A nanobody against a NADAR domain-containing protein, one mutation at a time

The target is a NADAR domain-containing protein from a marine sediment metagenome.
Target sequence: MNTIDSFRGTYAFFSNFYPAKVTYNGYTYQTSEHAFQAAKTTNKKDHDYIVNATLKQVKARSREIKSRWRPDWHSVKTVIMAEIVYHKFDQNPSLCARLKATGDAILIEGNWWRDTYWGVYEGKGKNMLGKVLMIVRNNL
Starting nanobody, with both chains numbered sequentially: QVQLQESGGGLVQAGGSLRLSCAASGNISSIIRTGWYRQAPGKEREFVAGIFFELTSYADSVKGRFTISRDNAKNTVYLQMNSLKPEDTAVYYCAAKLRPYDQYYWGQGTQVTVSS

Predicted structure:
Amino acid sequence: MNTIDSFRGTYAFFSNFYPAKVTYNGYTYQTSEHAFQAAKTTNKKDHDYIVNATLKQVKARSREIKSRWRPDWHSVKTVIMAEIVYHKFDQNPSLCARLKATGDAILIEGNWWRDTYWGVYEGKGKNMLGKVLMIVRNNL
Amino acid sequence: QVQLQESGGGLVQAGGSLRLSCAASGNISSIIRTGWYRQAPGKEREFVAGIFFELTSYADSVKGRFTISRDNAKNTVYLQMNSLKPEDTAVYYCAAKLRPYDQYYWGQGTQVTVSS
């Protein structure tokens, strides 16, 4: 069974930072990362602040408003990521085809920034983004 | 349009169990997520559990006690509630989120009352 463990180069399109528009909850975001960070917001002002960020700014802007994130964020973040990733590939047919072309390969978000929830760092982590990608691959 | 019908609520003593059902009808092929929410008197509606294909998620207050599952043949989502506590008393709502616009459809709710 083949394993893809880096979301760079040929597989950069698995990254939430890859430039692929996604419409989620009635708004079209420039990337999955913008959609994900915007999903934390509970009002239009905060939403606009996030969506007008550059890729380099979007995570920092989200942290600035952390006191105003939806109170259930940590309980829903994984299902929200799954919805966003589903829309990304459903709405971008060329990316959908590339995702499906990975067949049964195990998808792992290997990372150097120590993320053990969404990915794997030094052999440890839940790889939830990889799991979401494989679930979406199987249901598109 | 989707219609959701909850069932399985009732009165139970603390420590007991109930299973809620949410049967979906109508445009069910557009459902991308189904979830359970609850609202106690005087409180805001809160997330309980959600299911997206085989992916499940739970509020911290119910982890280890509640299990969400789906029977695709019956177009029904279940919430198995074990080790019930008085603080679980609420009206439980089923909700479905539909593509492509991510609109929510809600059931009418089913009362769960946990006596001490």
Every structure and every change in binding described here is computed, not measured.

What happens when the starting nanobody, the first reference, takes I to L at position 32? This CDR1 residue packs against the target's Y86.

Prediction: binding is stronger, and L32 joins the reference. The new side chain still rests on the target's Y86, so the listed contacts do not explain the gain. Both residues are greasy and of equal size; only the branching differs.

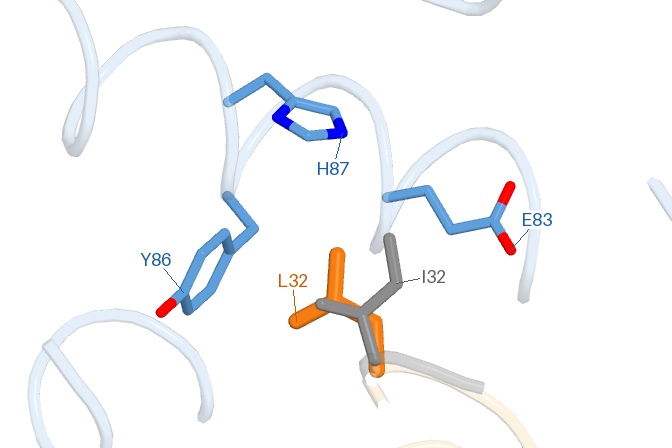
Close-up of I to L at position 32, with the old side chain gray, the new one orange, and the target's E83, Y86 and H87 blue. In every panel, a dashed line is a polar contact in that particular model; only those that persist from model to model count as bonds in the text.

Can CDR3 accept D to P at position 102? In the reference, D102 packs on the target's Y24, N25 and H87. Its side chain also hydrogen-bonds to H87 and to the backbone of N25.

Prediction: binding is weaker, so D102 stays. P102 keeps only packing on the target's N25, and the binder's R99 loses its contact with Y86. A likely reason is that proline's side chain cannot form hydrogen bonds, leaving those of the aspartate unreplaced.

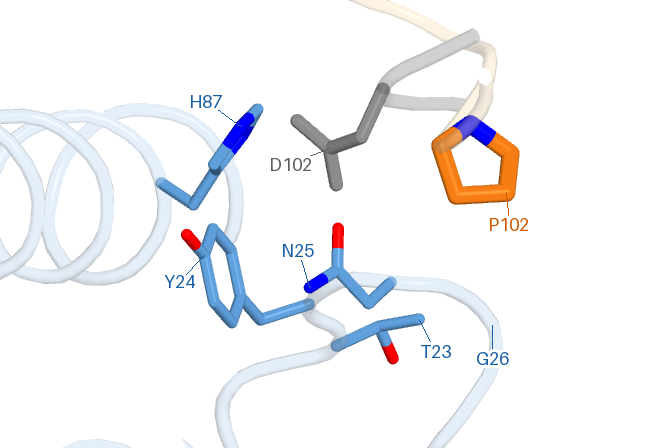
Close-up of D to P at position 102, with the target's T23, Y24, N25, G26 and H87.

Does it matter which positive residue sits at position 99 of CDR3? The next candidate carries R to K there, where R99 packs on the target's Y86.

Prediction: binding is unchanged, and the reference keeps R99. K99 still packs on the target's Y86 and adds a hydrogen bond to it. The swap preserves the positive charge and the main contact, which probably explains why it is harmless.

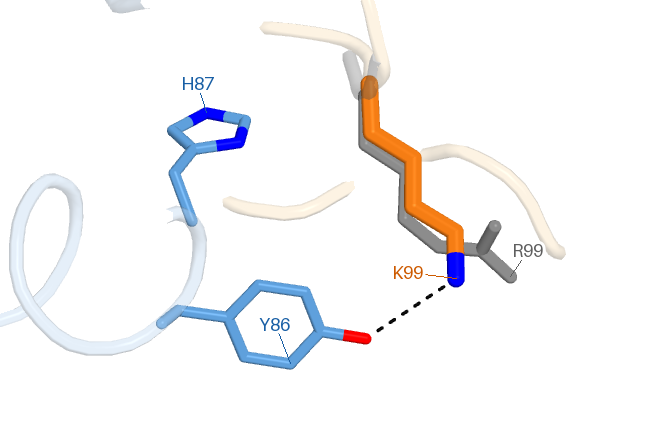
Close-up of R to K at position 99, with the target's Y86 and H87.

What if four mutations arrive together: R to E at position 33, L to I at position 55, Y to P at position 58 and D to G at position 102? R33, in CDR1, packs on the target's V79 and E83 and forms a salt bridge with E83. L55, in CDR2, packs on T78 and V79, while Y58 only grazes S75. D102 makes the contacts with Y24, N25 and H87 described above.

Prediction: the combination strongly destabilizes the complex, and none of it is kept. E33 now sits near the target's E83, I55 shifts to V132 and I135, and G102 has only slight contact with N25 and H87. Two negative charges close together probably hurt, but the four effects cannot be separated here.

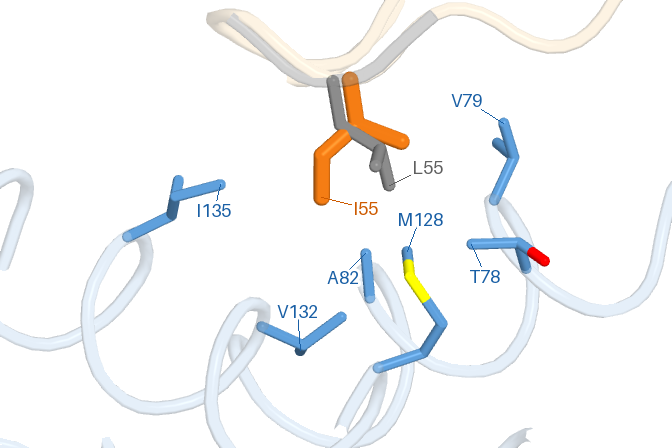
Close-up of L to I at position 55, with the target's T78, V79, A82, M128, V132 and I135.

Would a larger side chain at position 55 hold the target better? This candidate has L to Y alone, replacing the CDR2 leucine that packs on the target's T78 and V79.

Prediction: binding is much weaker, and L55 remains. Y55 actually touches more of the target: T78, V79, A82, V132 and I135, plus hydrogen bonds to the backbone of K131 and V132. Elsewhere, though, F47 loses S75, F53 loses I135 and K97 loses its hydrogen bond to Y24. The bulkier residue may be disturbing its neighbours, at a cost its own contacts do not repay.

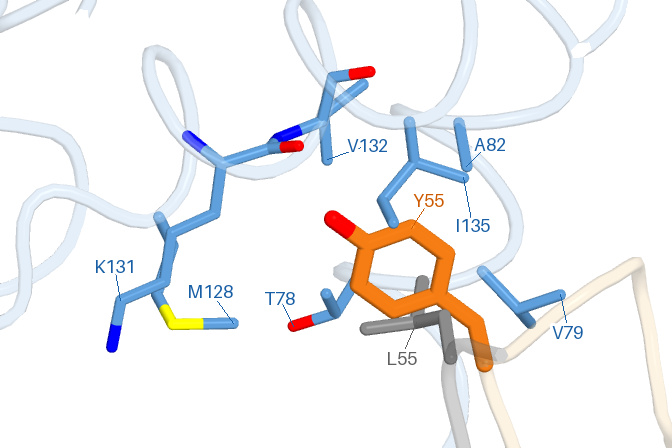
Close-up of L to Y at position 55, with the target's T78, V79, A82, M128, K131, V132 and I135.

Could an aromatic ring at position 32 make more of the target's Y86? The mutation is L to F, at the CDR1 leucine already carried forward, which packs on that tyrosine.

Prediction: the modelled interface deteriorates, and L32 stays. F32 reaches the target's E83, Y86 and H87, yet F53 loses I135, K97 loses its hydrogen bond to Y24 and R99 loses Y86. As with the tyrosine at position 55, added size may upset the surrounding fit.

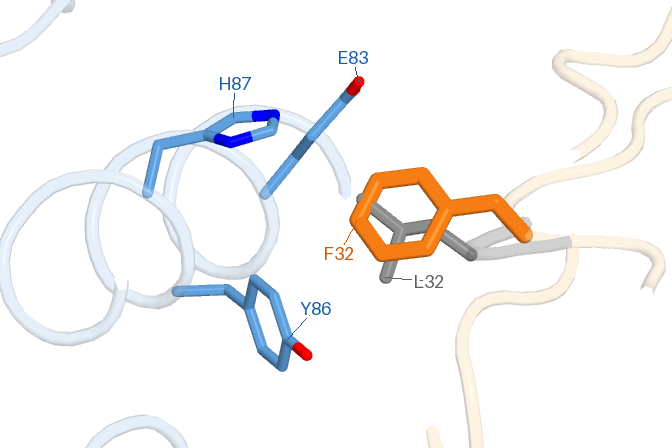
Close-up of L to F at position 32, with the target's E83, Y86 and H87.

Is the salt bridge at position 33 essential? Here R becomes S in CDR1, removing a side chain that packs on the target's V79 and E83 and pairs its positive charge with E83.

Prediction: binding is improved, and S33 enters the reference. The serine hydrogen-bonds to the target's E83, and L32 now also packs on E83 and H87, although L55 loses V79. It seems that a small, uncharged polar residue can satisfy this spot without the salt bridge, though the contacts alone do not show why it does better.

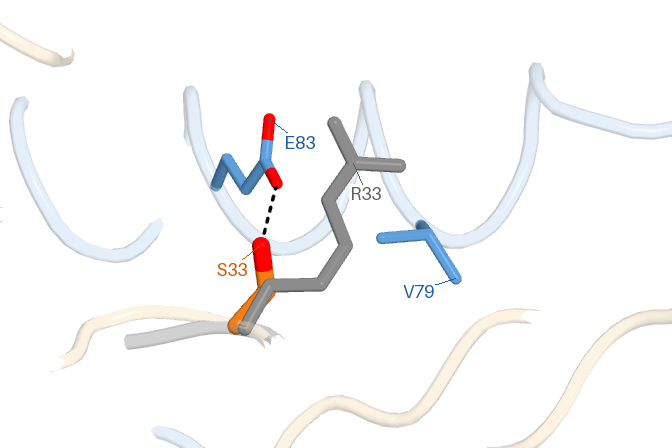
Close-up of R to S at position 33, with the target's V79 and E83.

How does the reference respond to S to H at position 33, F to G at position 52, E to G at position 54 and L to Y at position 55? S33 hydrogen-bonds to the target's E83. In CDR2, F52 packs on A82, Y86, I135 and V136, E54 on I135, and L55 on T78.

Prediction: this set is very harmful, and the reference is unchanged. G52 and G54 have no lasting contact with the target, and H33 has only a marginal one with V79 and E83. Y55 spreads over T78, A82, M128, V132 and I135. Losing the large greasy surface of F52 is a likely contributor, as is Y55, which was harmful alone; their shares are unknown.

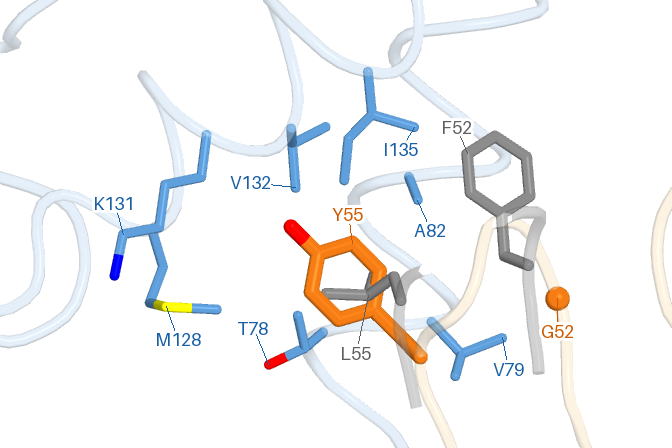
Close-up of L to Y at position 55 and F to G at position 52, with the target's T78, V79, A82, M128, K131, V132 and I135.

What about F to Y at position 53, K to V at position 97, R to K at position 99 and D to G at position 102? F53, in CDR2, packs on the target's Y86, I135 and N139. In CDR3, K97 hydrogen-bonds to Y24 and N25 and forms a salt bridge with E83, R99 packs on Y86, and D102 holds Y24, N25 and H87.

Prediction: binding is stronger, and all four mutations are carried forward. Y53 keeps I135 and N139, V97 packs on E83, and K99 stays on Y86. G102 forms backbone hydrogen bonds with N25 and H87, which may compensate for the lost aspartate side chain. The gain belongs to the set; only the lysine at 99 was tried alone, and it made no difference then.

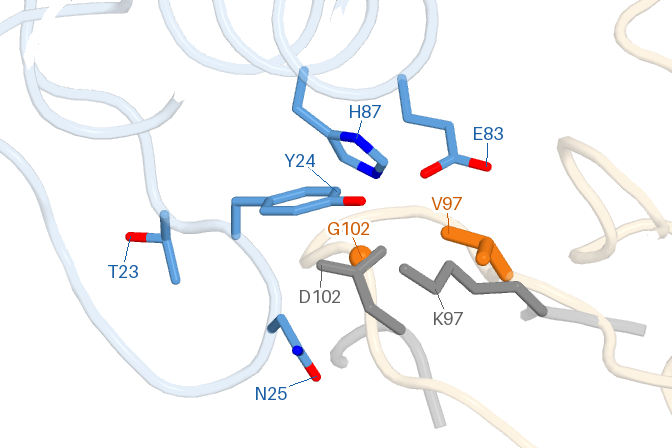
Close-up of D to G at position 102 and K to V at position 97, with the target's T23, Y24, N25, E83 and H87.

Does CDR3 need the aromatic ring at position 101? The mutation is Y to M. Y101 packs on the target's T23, and its backbone hydrogen-bonds with the backbone of N25.

Prediction: binding is unchanged, and Y101 is retained. M101 keeps both the packing on the target's T23 and the backbone link to N25. That preservation probably accounts for the result.

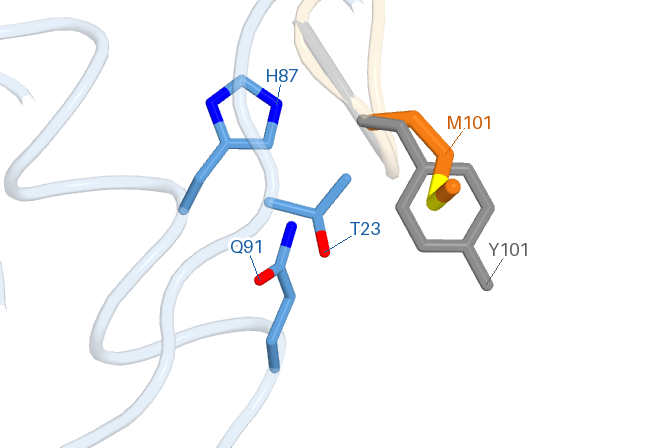
Close-up of Y to M at position 101, with the target's T23, H87 and Q91.

Can a big aromatic residue at the edge of CDR2 add useful contact? This candidate has A to W at position 59, where the alanine is only marginally in touch with the target's S75.

Prediction: the mutation is harmless but brings no gain, so A59 stays. W59 packs on the target's P71 and D72. Why this extra surface does not help is not evident from the contacts.

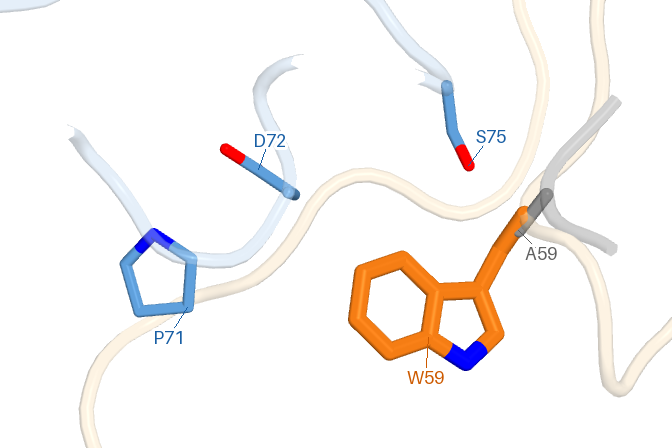
Close-up of A to W at position 59, with the target's P71, D72 and S75.

What follows from Y to N at position 104, late in CDR3? The tyrosine packs on the target's N25.

Prediction: no change in binding, and the reference keeps Y104. N104 hydrogen-bonds to the target's N25 instead. One polar contact appears to stand in for the packing it replaces.

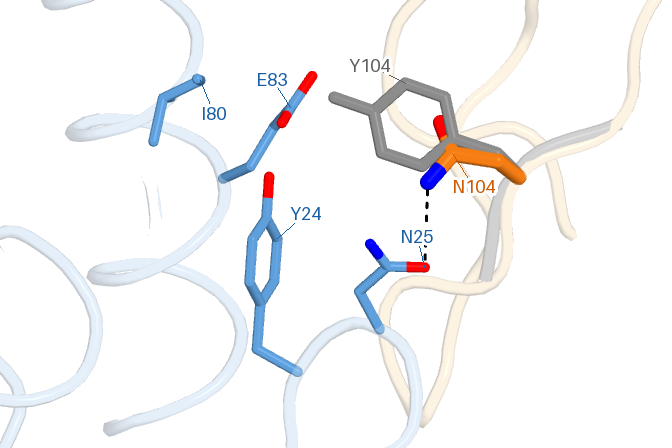
Close-up of Y to N at position 104, with the target's Y24, N25, I80 and E83.

How much polarity can the loops take at once? This candidate combines L to R at position 32, P to R at position 100, Y to Q at position 101 and Y to D at position 104. L32 packs on the target's E83 and Y86, P100 makes backbone hydrogen bonds to H87 and Q91, Y101 contacts T23 and N25, and Y104 packs on N25.

Prediction: binding is much weaker, and all four are dropped. R32 packs on the target's Y86 and H87 and hydrogen-bonds to H87, but Q101 and D104 have no stable contact, and R100 is only loosely near H87. L98 and G102 also lose their backbone hydrogen bonds to H87. The loss of CDR3's backbone bonding is a plausible cause, with no single mutation identifiable as responsible.

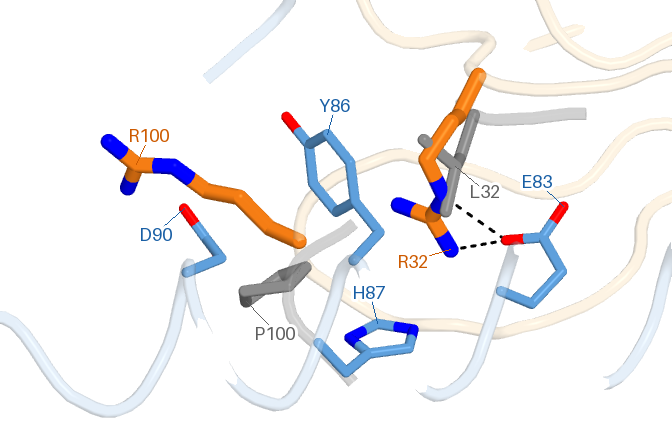
Close-up of L to R at position 32 and P to R at position 100, with the target's E83, Y86, H87 and D90.

What becomes of the complex with L to N at position 32, F to L at position 52, S to N at position 57 and Y to F at position 101? L32 packs on the target's E83 and Y86, and F52 on A82, Y86, I135 and V136. S57 lies at the fringe near S75, T78 and V79, while Y101 contacts T23 and N25.

Prediction: the set strongly destabilizes the complex, and the reference stands. The model gives no trustworthy placement of the nanobody, so there are no new contacts to interpret. Reduced greasy surface at positions 32 and 52 may contribute, but this candidate cannot show it.

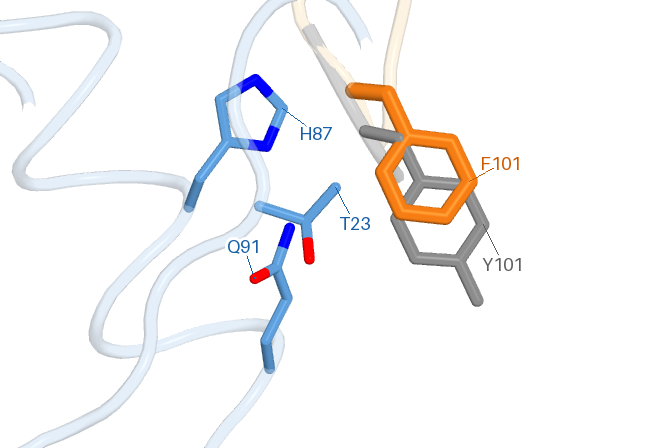
Close-up of Y to F at position 101, with the target's T23, H87 and Q91.

Is leucine still preferred over isoleucine at position 32? L to I is now tried in the current reference, where L32 packs on the target's E83 and Y86.

Prediction: binding is unchanged, and L32 stays. I32 packs on E83, Y86 and H87, and the binder's Y104 gains a hydrogen bond to E83. The two side chains match in size and greasiness, which fits the similar outcome.

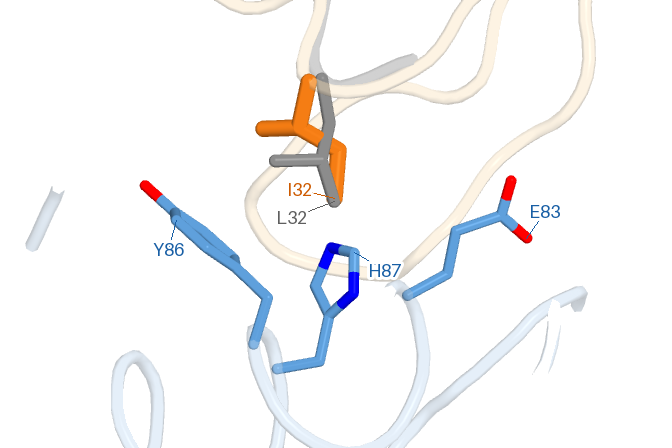
Close-up of L to I at position 32, with the target's E83, Y86 and H87.

Does the hydroxyl at position 58 do anything? The CDR2 mutation is Y to F, at a residue that only skirts the target's S75.

Prediction: the change is harmless, and Y58 is kept. F58 has the same faint contact with S75. A side chain this peripheral probably has little influence on binding.

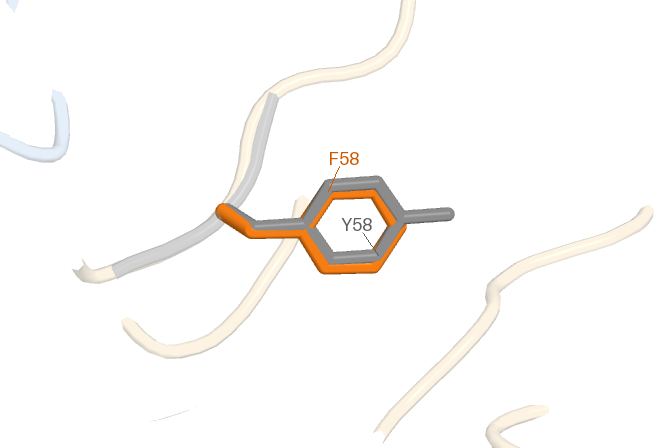
Close-up of Y to F at position 58, where no target residue is close enough to be drawn.

What if the side chain at position 101 is removed altogether? With Y to G, CDR3 gives up the ring that packs on the target's T23, while the backbone hydrogen bond with N25 is in question.

Prediction: binding is unchanged, and Y101 stays in the reference. G101 loses T23 but keeps its backbone bond with N25. K99 gains a backbone hydrogen bond to H87 as P100 loses its own to Q91. The backbone contact probably matters more here than the side chain.

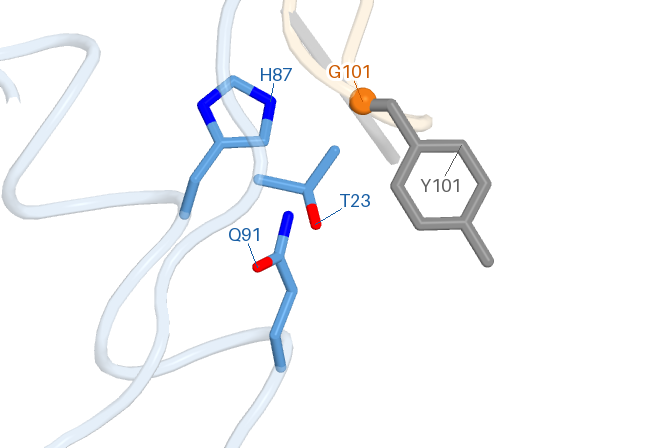
Close-up of Y to G at position 101, with the target's T23, H87 and Q91.

Can the reference absorb L to F at position 32, S to H at position 33, Y to H at position 101 and G to P at position 102? L32 packs on the target's E83 and Y86, S33 packs on and hydrogen-bonds to E83, and Y101 contacts T23 and N25. G102 makes backbone hydrogen bonds with N25 and H87.

Prediction: binding is much weaker, and none of the four is adopted. F32 keeps E83 and Y86, and H33 packs on V79 and E83 while hydrogen-bonding to E83. H101 loses its contacts, however, and P102 merely packs on Y24 and H87. Proline has no backbone N–H to offer for hydrogen bonding, a likely part of the problem, though the mutations are not separated.

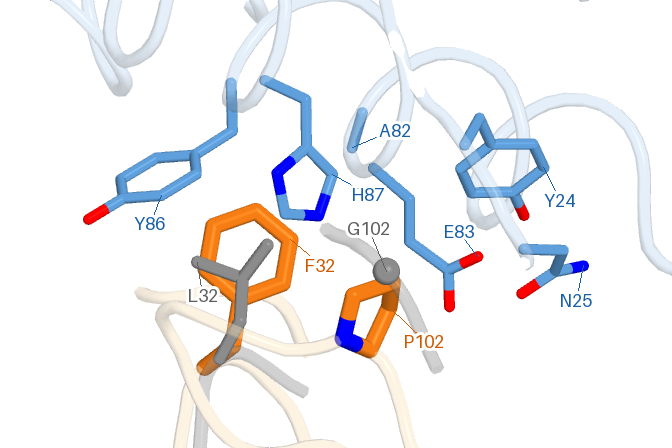
Close-up of L to F at position 32 and G to P at position 102, with the target's Y24, N25, A82, E83, Y86 and H87.

The best design overall is therefore the reference carrying L32, S33, Y53, V97, K99 and G102, and its predicted binding is far stronger than the starting nanobody's.
Final sequence: QVQLQESGGGLVQAGGSLRLSCAASGNISSILSTGWYRQAPGKEREFVAGIFYELTSYADSVKGRFTISRDNAKNTVYLQMNSLKPEDTAVYYCAAVLKPYGQYYWGQGTQVTVSS

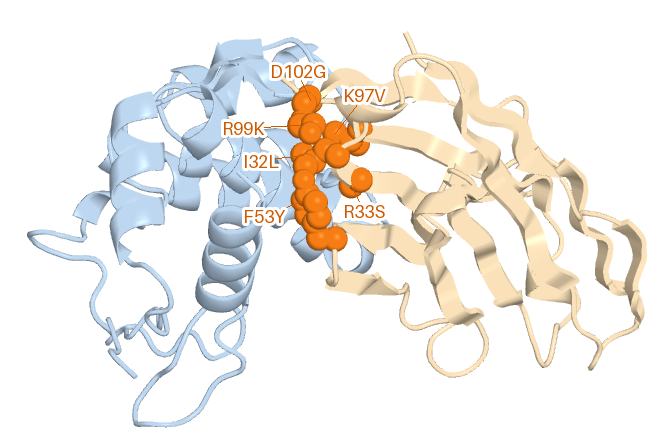
The whole final complex, with the target pale blue, the binder pale orange, and side chains that differ from the start shown as orange spheres.

What does this target want from a binder? The predictions favor a compact, greasy residue at position 32, facing the target's E83 and Y86: leucine or isoleucine, rather than phenylalanine. Beside it, position 33 suits a small polar serine that hydrogen-bonds to E83. Glutamate there would set like charges together, and histidine appears only in failing combinations.

In CDR2, F52 covers the target's A82, Y86, I135 and V136. Both sets that replace it do badly, so a large greasy residue seems wise, though it is never tested alone. L55 is best left as leucine, since tyrosine is harmful by itself despite its extra contacts. Y53 and V97 arrive with a helpful set, so their individual worth is unknown.

In CDR3, backbone hydrogen bonds to the target's N25 and H87 look valuable. Glycine at position 102 makes them in the best design, while proline is unfavorable there alone and in combination. Position 99 accepts lysine or arginine against Y86. Single changes at positions 58, 59, 101 and 104 make little difference, so they offer freedom rather than obvious gains. The broader caution is to judge a mutation by what its neighbours lose as well as by what it touches.